# Reading a nanobody interface, mutant by mutant

The target is an ester cyclase from Nitrososphaerota, or possibly one domain of it: MSANEPLREIVRKLAKTFNDPQTREMSYFEFYDDSLIIHGFPTNLPRNKEGFKQFIYLLWNAFPDIRIIFDDIIIEENKVVCRYTLLGTHKGEFLGMPPTNKTFRVNGMTIFYFQDKKCVQRWNLVNMTSLIEQLKP

The starting binder is a nanobody of 118 residues: EVQLVESGGGLVQPGGSLTLSCAASGFTFSKYRLAWYRQAPGKKRELVAGVFSNGRAFYMDSVKGRFTISRDNAKNSVYLQMNSLRAEDTAVYYCAATSLTFNFEQYWGQGTLVTVSS

Co-folded model of the target and the binder:
Amino acid sequence: MSANEPLREIVRKLAKTFNDPQTREMSYFEFYDDSLIIHGFPTNLPRNKEGFKQFIYLLWNAFPDIRIIFDDIIIEENKVVCRYTLLGTHKGEFLGMPPTNKTFRVNGMTIFYFQDKKCVQRWNLVNMTSLIEQLKP
Amino acid sequence: EVQLVESGGGLVQPGGSLTLSCAASGFTFSKYRLAWYRQAPGKKRELVAGVFSNGRAFYMDSVKGRFTISRDNAKNSVYLQMNSLRAEDTAVYYCAATSLTFNFEQYWGQGTLVTVSS
């Protein structure tokens, strides 16, 4: 078993929980430390766990069937880089866009920083231009 | 001009119930997510609950099962039903409206005090 296996398992469970409508509201935020600092989300919400929760609930409301797939997982010490695919159907208000019922598939990257098996910092970058273009009528 | 006016705060005993109300004006209510925040003495202001224009609500762990947020888009109002109140729920409660655009502009009320004490 590689030295990186515990963190690889954590991010796989994190994605599985994010994708599961039955458990995500109860369990997804347990992967994150209360001191969480977030970066790269396209909002002026607070860059802490509270602001992160607000943004994630917006995503789940807008795209109830949203799924994240970690296509690559690269680990160095306490850092995990994930190249991911994000999929969903536009069923709710998103960043000023009323629902269009269109599906989307976009790519992104995120870096998780772990301490004591909890995420304490996250950098994220998702292709918002592609997302917006796919959701247009 | 934008106004958010809270009411319904007061003194209540532990285990009691209280309903907070917030009346909004000066913006298109249906385009905003509404929320309640609270600030206890010596603590940072924290989100308590929020409700989207389609009625979907979410709650912080500390209040799940005890508090219910709702909104009435026809009356431009948002409510917080607080049940099974505890001493740690003592705080100034603020109504907030957040636009769901890229800027996430927020409007705030002046707050209403809730005291849970025997």

The site has a helical face, including the target's Gln54, Tyr57, Leu58 and Asn61, and loops around its Asn44 and Leu95. Numbering is sequential along each chain and follows no antibody scheme. All structures and outcomes here are computed, and none has been checked by experiment.

Every mutation is in the binder, whose binding loops are CDR1, CDR2 and CDR3. Each mutant is built from the running best and compared with it, and mutations carry forward only when the mutant takes over that role.

## CDR1, CDR2 and the helical face

What happens with histidine in place of Asn54, in CDR2? The modelled interface deteriorates sharply. Asn54 hydrogen-bonds to the target's Asn61, and the mutant has no reliable placement on the target. The larger ring may be unable to reproduce the geometry of the small amide.

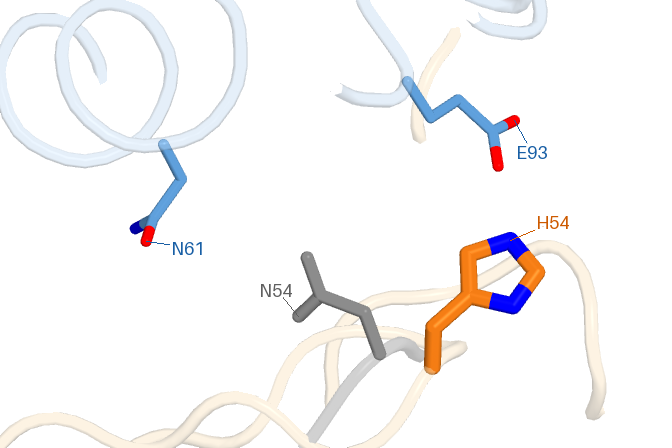
Histidine (orange) in place of Asn54 (gray), with the target's Asn61 and Glu93 (blue). Throughout, dashed lines are the polar contacts of just the one model drawn; the discussion ignores those that don't recur across predictions.

What about methionine in place of Leu34, in CDR1? It is predicted to strengthen binding, and this mutant becomes the running best. Neither side chain keeps contact with the target, while binder Leu47 loses its packing against target Glu50 and binder Phe104 loses a backbone hydrogen bond to target Asn44. The contacts do not explain the gain.

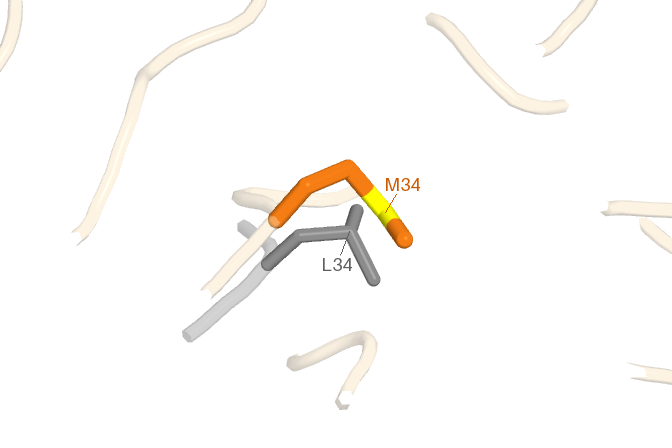
Methionine in place of Leu34, with no target residue near enough to draw.

How does the binder fare with valine in place of Arg56, in CDR2, and asparagine in place of Thr101, in CDR3? It is far less likely to bind, by the model. Arg56 forms a salt bridge with target Glu25 and rests against target Asn61, despite the like charge of target Arg24 nearby. Thr101 only grazes the target's Leu95 and Gly96. The mutant cannot be placed with confidence, and either mutation could be responsible.

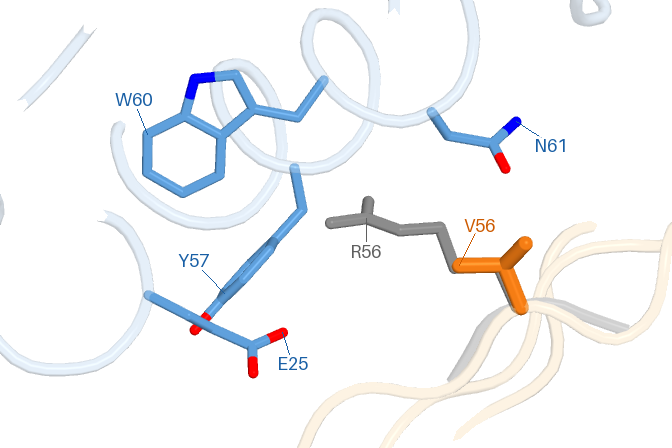
Valine in place of Arg56, with the target's Glu25, Tyr57, Trp60 and Asn61.

And with asparagine in place of Arg56, plus proline in place of Phe102 in CDR3? Predicted binding is about the same. Asn56 trades the salt bridge for a hydrogen bond to target Asn61, and proline lies against target Leu95 as phenylalanine does. Binder Leu47 and Met60 gain packing against target Glu50 and Lys53, respectively. The salt bridge thus appears dispensable, at least in this pairing.

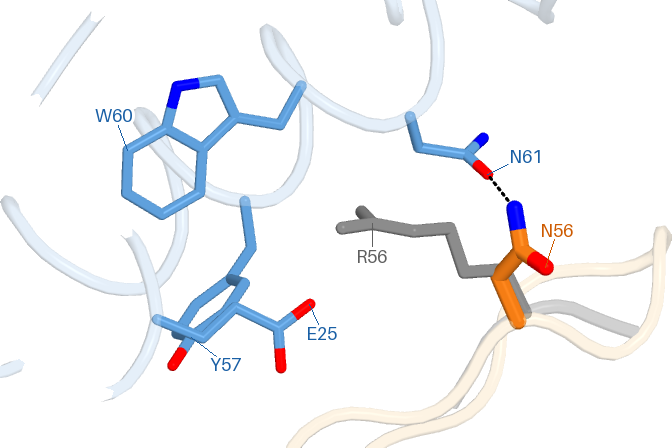
Asparagine in place of Arg56, with the target's Glu25, Tyr57, Trp60 and Asn61.

## Around the target's Asn44 and Gln54

What does aspartate in place of Asn103 do in CDR3? The modelled interface holds roughly level. Both residues make a backbone hydrogen bond with target Asn44, which may be why the swap is tolerated. Binder Arg33 gains a hydrogen bond to the backbone of target Gln54, and binder Leu47 and Met60 gain the same packing as in the previous mutant, without a clear benefit.

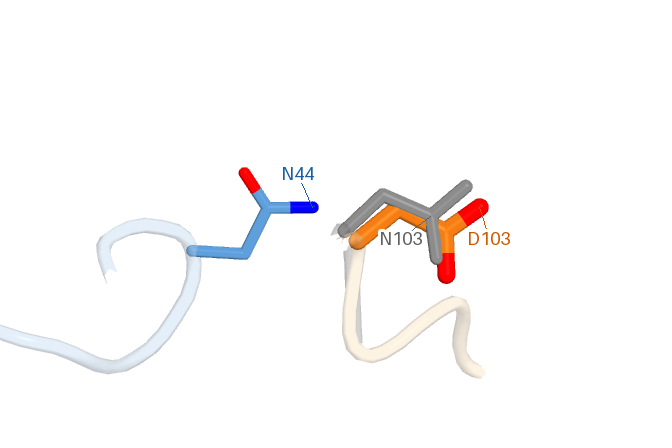
Aspartate in place of Asn103, with the target's Asn44.

What follows from phenylalanine in place of Arg33, in CDR1? The mutation is predicted to weaken binding greatly. Arg33 hydrogen-bonds to target Gln54, which a phenyl ring cannot do in the same way. Losing that polar partner plausibly explains why no convincing bound arrangement emerges.

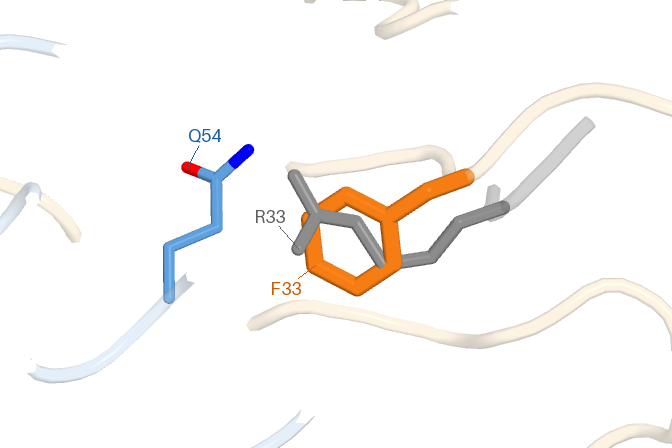
Phenylalanine in place of Arg33, with the target's Gln54.

How about leucine in place of Glu105, in CDR3? By the model, the mutant is about as likely to bind. Either side chain merely brushes target Asn44, so charge seems to matter little here. Binder Leu47 gains packing and a backbone hydrogen bond with target Glu50, and binder Met60 meets target Lys53, but the running best stays.

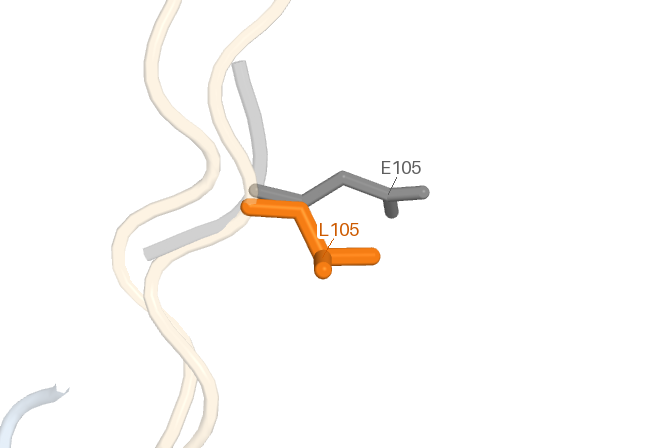
Leucine in place of Glu105, with no target residue near enough to draw.

## Along the helix bearing the target's Tyr57

What comes of aspartate in place of Asn54 together with methionine in place of Phe58, both in CDR2? Predicted binding falls steeply. The pair puts a charge on the partner of target Asn61 and removes the aromatic ring lying against target Tyr57. Either change might account for the lack of a dependable pose.

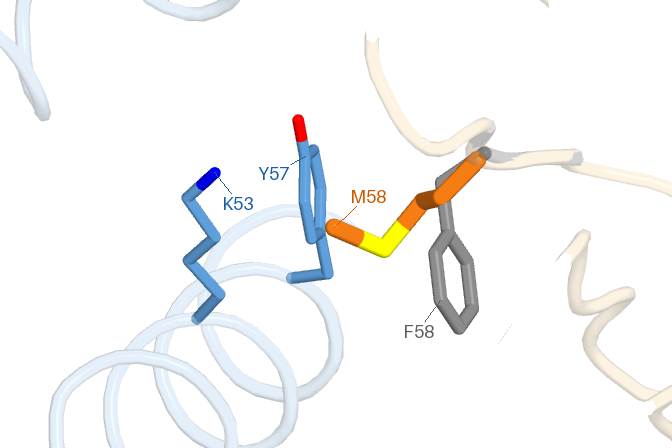
Methionine in place of Phe58, laid onto the earlier design's pose, with the target's Lys53 and Tyr57.

What if CDR1 has glycine in place of Arg33 and leucine in place of Met34? The modelled interface deteriorates badly, leaving the binder's position uncertain. Glycine has no side chain to reach target Gln54. Leu34 simply restores the starting residue, which allows a bound pose without steadily touching the target, so the loss of arginine is the likelier cause.

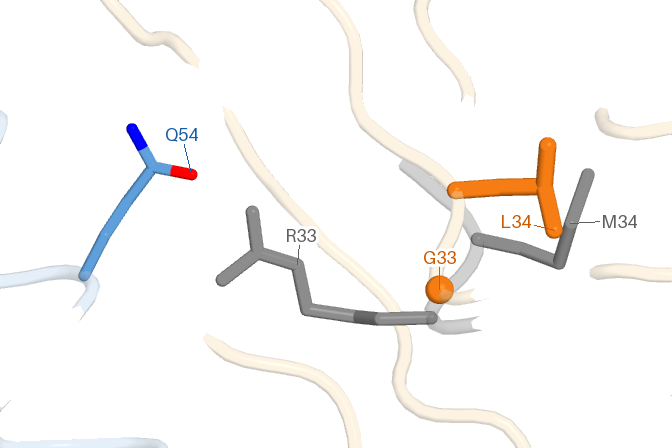
Glycine in place of Arg33 and leucine in place of Met34, with the target's Gln54.

Where do tryptophan in place of Phe58 and phenylalanine in place of Thr101 lead? The model makes this mutant much less likely to bind. Phe58 sits against target Tyr57, and Thr101 skims the target's Leu95 and Gly96. Both replacements add bulk and may crowd the interface, but there is no trustworthy pose to confirm this.

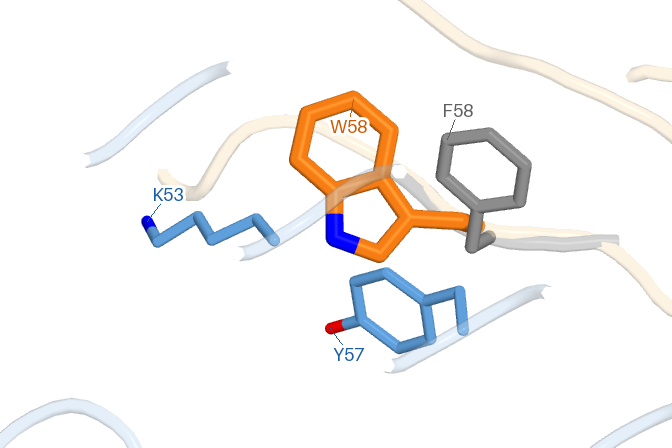
Tryptophan in place of Phe58, laid onto the earlier design's pose, with the target's Lys53 and Tyr57.

## The loop around the target's Leu95

What is the effect of arginine in place of Lys31, in CDR1, with proline in place of Phe102? The modelled interface improves, and both mutations join the running best. Lys31 has no lasting target contact, whereas Arg31 forms a salt bridge with target Glu93, perhaps helped by its longer reach and broad charged tip. Pro102 keeps the packing against target Leu95, and binder Leu47 gains packing and a backbone hydrogen bond with target Glu50. The salt bridge is an attractive explanation, though neither mutation is tried alone.

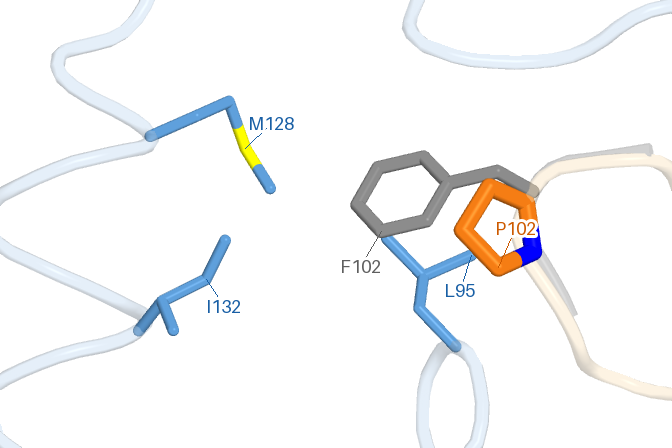
Proline in place of Phe102, with the target's Leu95, Met128 and Ile132.

How does CDR3 respond to isoleucine in place of Leu100 and proline in place of Phe104? Together they are predicted to weaken binding severely, and no pose is credible. Leu100 rests against the target's Leu58 and Glu93 and hydrogen-bonds, backbone to backbone, with its Leu95 and Gly96. Phe104 nestles among the target's Thr43, Leu45, Leu58 and Leu95. Isoleucine branches nearer the backbone and might disturb those bonds, while proline probably cannot cover that largely hydrophobic patch.

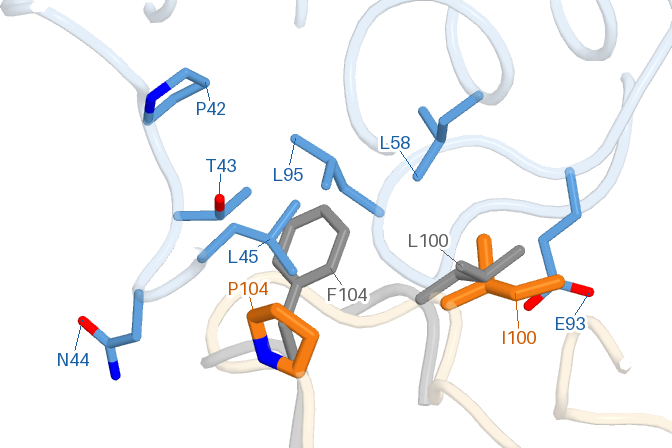
Isoleucine in place of Leu100 and proline in place of Phe104, with target residues including Thr43, Leu45, Leu58, Glu93 and Leu95.

## Aromatic contacts and the rim of the site

What does tyrosine in place of Phe58 bring? The mutant is less likely to bind, by the model. The ring still meets target Tyr57, and binder Arg31 even gains packing against target Glu93 and a hydrogen bond to the backbone of target Gly96. These contacts leave the decline unexplained, although the added hydroxyl may be costly to bury.

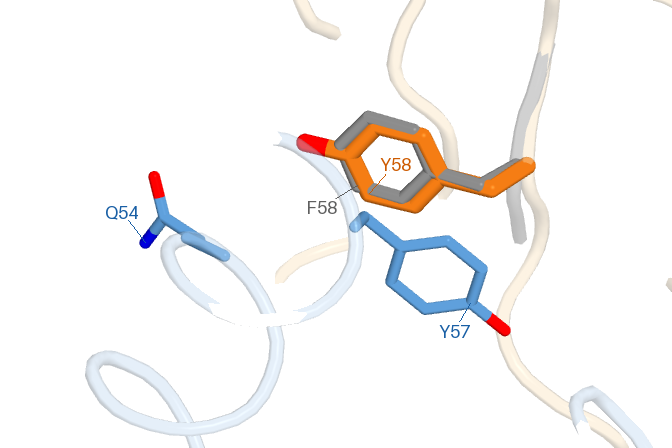
Tyrosine in place of Phe58, with the target's Gln54 and Tyr57.

What about asparagine in place of Phe52, in CDR2, with tyrosine in place of Phe104? The modelled interface deteriorates greatly, and the binder has no secure placement. Phe52 spans the target's Tyr57, Leu58 and Asn61, which a small amide is unlikely to manage. Tyr104 would bring a hydroxyl toward the target's cluster of leucines. The two effects cannot be separated.

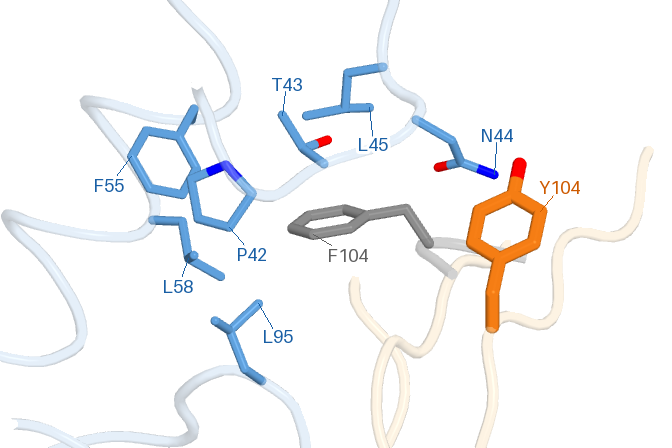
Tyrosine in place of Phe104, laid onto the earlier design's pose, with target residues including Thr43, Leu45, Phe55, Leu58 and Leu95.

What results from asparagine in place of Ser30, in CDR1, with aspartate in place of Asn103? The pair is predicted to strengthen binding and enters the running best. Position 30 has no steady target contact before or after, and position 103 keeps its backbone hydrogen bond with target Asn44, so the contacts offer no reason. Asp103 alone makes little difference in the earlier mutant, which points to Asn30 or to the combination with the other mutations now present.

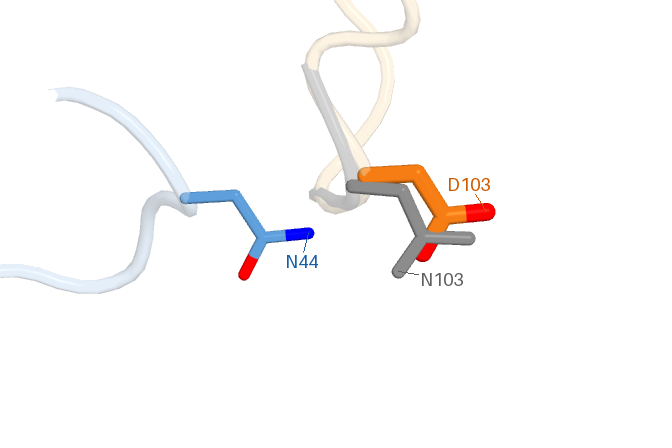
Aspartate in place of Asn103, with the target's Asn44.

How does tyrosine in place of Phe58 fare on this background? Predicted binding weakens by a large margin. Packing against target Tyr57 persists, but binder Met60 loses its contact with target Lys53. With a decline on both backgrounds, the hydroxyl seems a poor fit here.

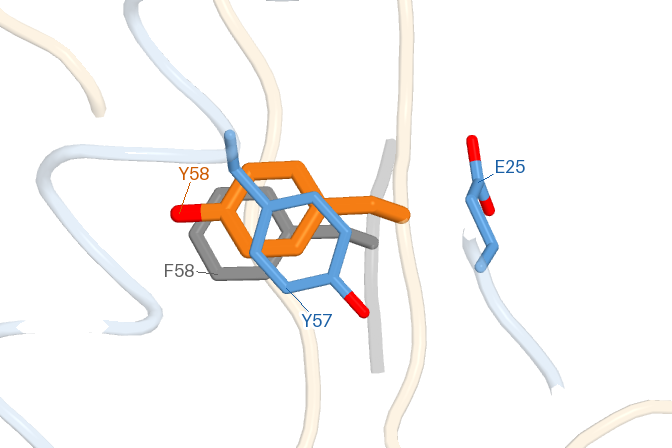
Tyrosine in place of Phe58, with the target's Glu25 and Tyr57.

## The whole interface

The best design overall carries Asn30, Arg31, Met34, Pro102 and Asp103. By the model it is far more likely to bind than the start, though confidence in its interface is only moderate.

Its sequence is: EVQLVESGGGLVQPGGSLTLSCAASGFTFNRYRMAWYRQAPGKKRELVAGVFSNGRAFYMDSVKGRFTISRDNAKNSVYLQMNSLRAEDTAVYYCAATSLTPDFEQYWGQGTLVTVSS

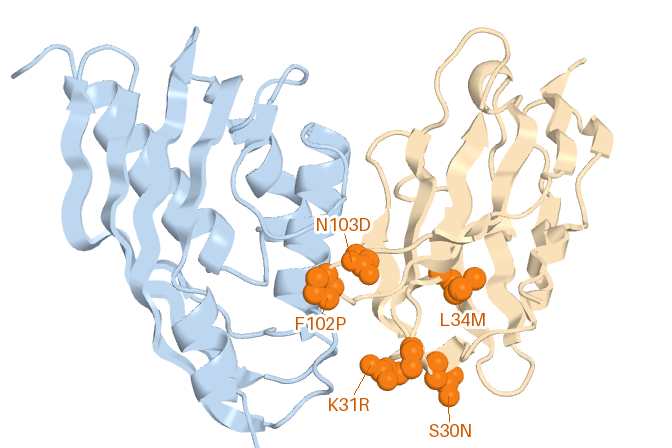
The final complex, with the target pale blue, the binder pale orange and the side chains that differ from the start as orange spheres.

The predictions favor a hydrophobic center: binder Phe52 and Phe58 against target Tyr57, binder Phe104 among the target's leucines, and binder Leu100 pairing its backbone with the target's Leu95 and Gly96. Around it they favor hydrogen-bonding side chains, with binder Arg33 and Tyr37 at target Gln54 and the small amide of binder Asn54 at target Asn61. Binder Arg31 adds a positive partner for target Glu93, while the framework's Leu47 and Met60 rest against the target's Glu50 and Lys53.

Binder positions 102, 103 and 105 accept the changes tried, and Met34 helps in the model without steady contact. The predictions argue against removing Arg33, or putting histidine at 54 or tyrosine at 58. Less directly, since the evidence comes from paired mutations, they also favor leaving the binder's Phe52, Leu100 and Phe104 as they are.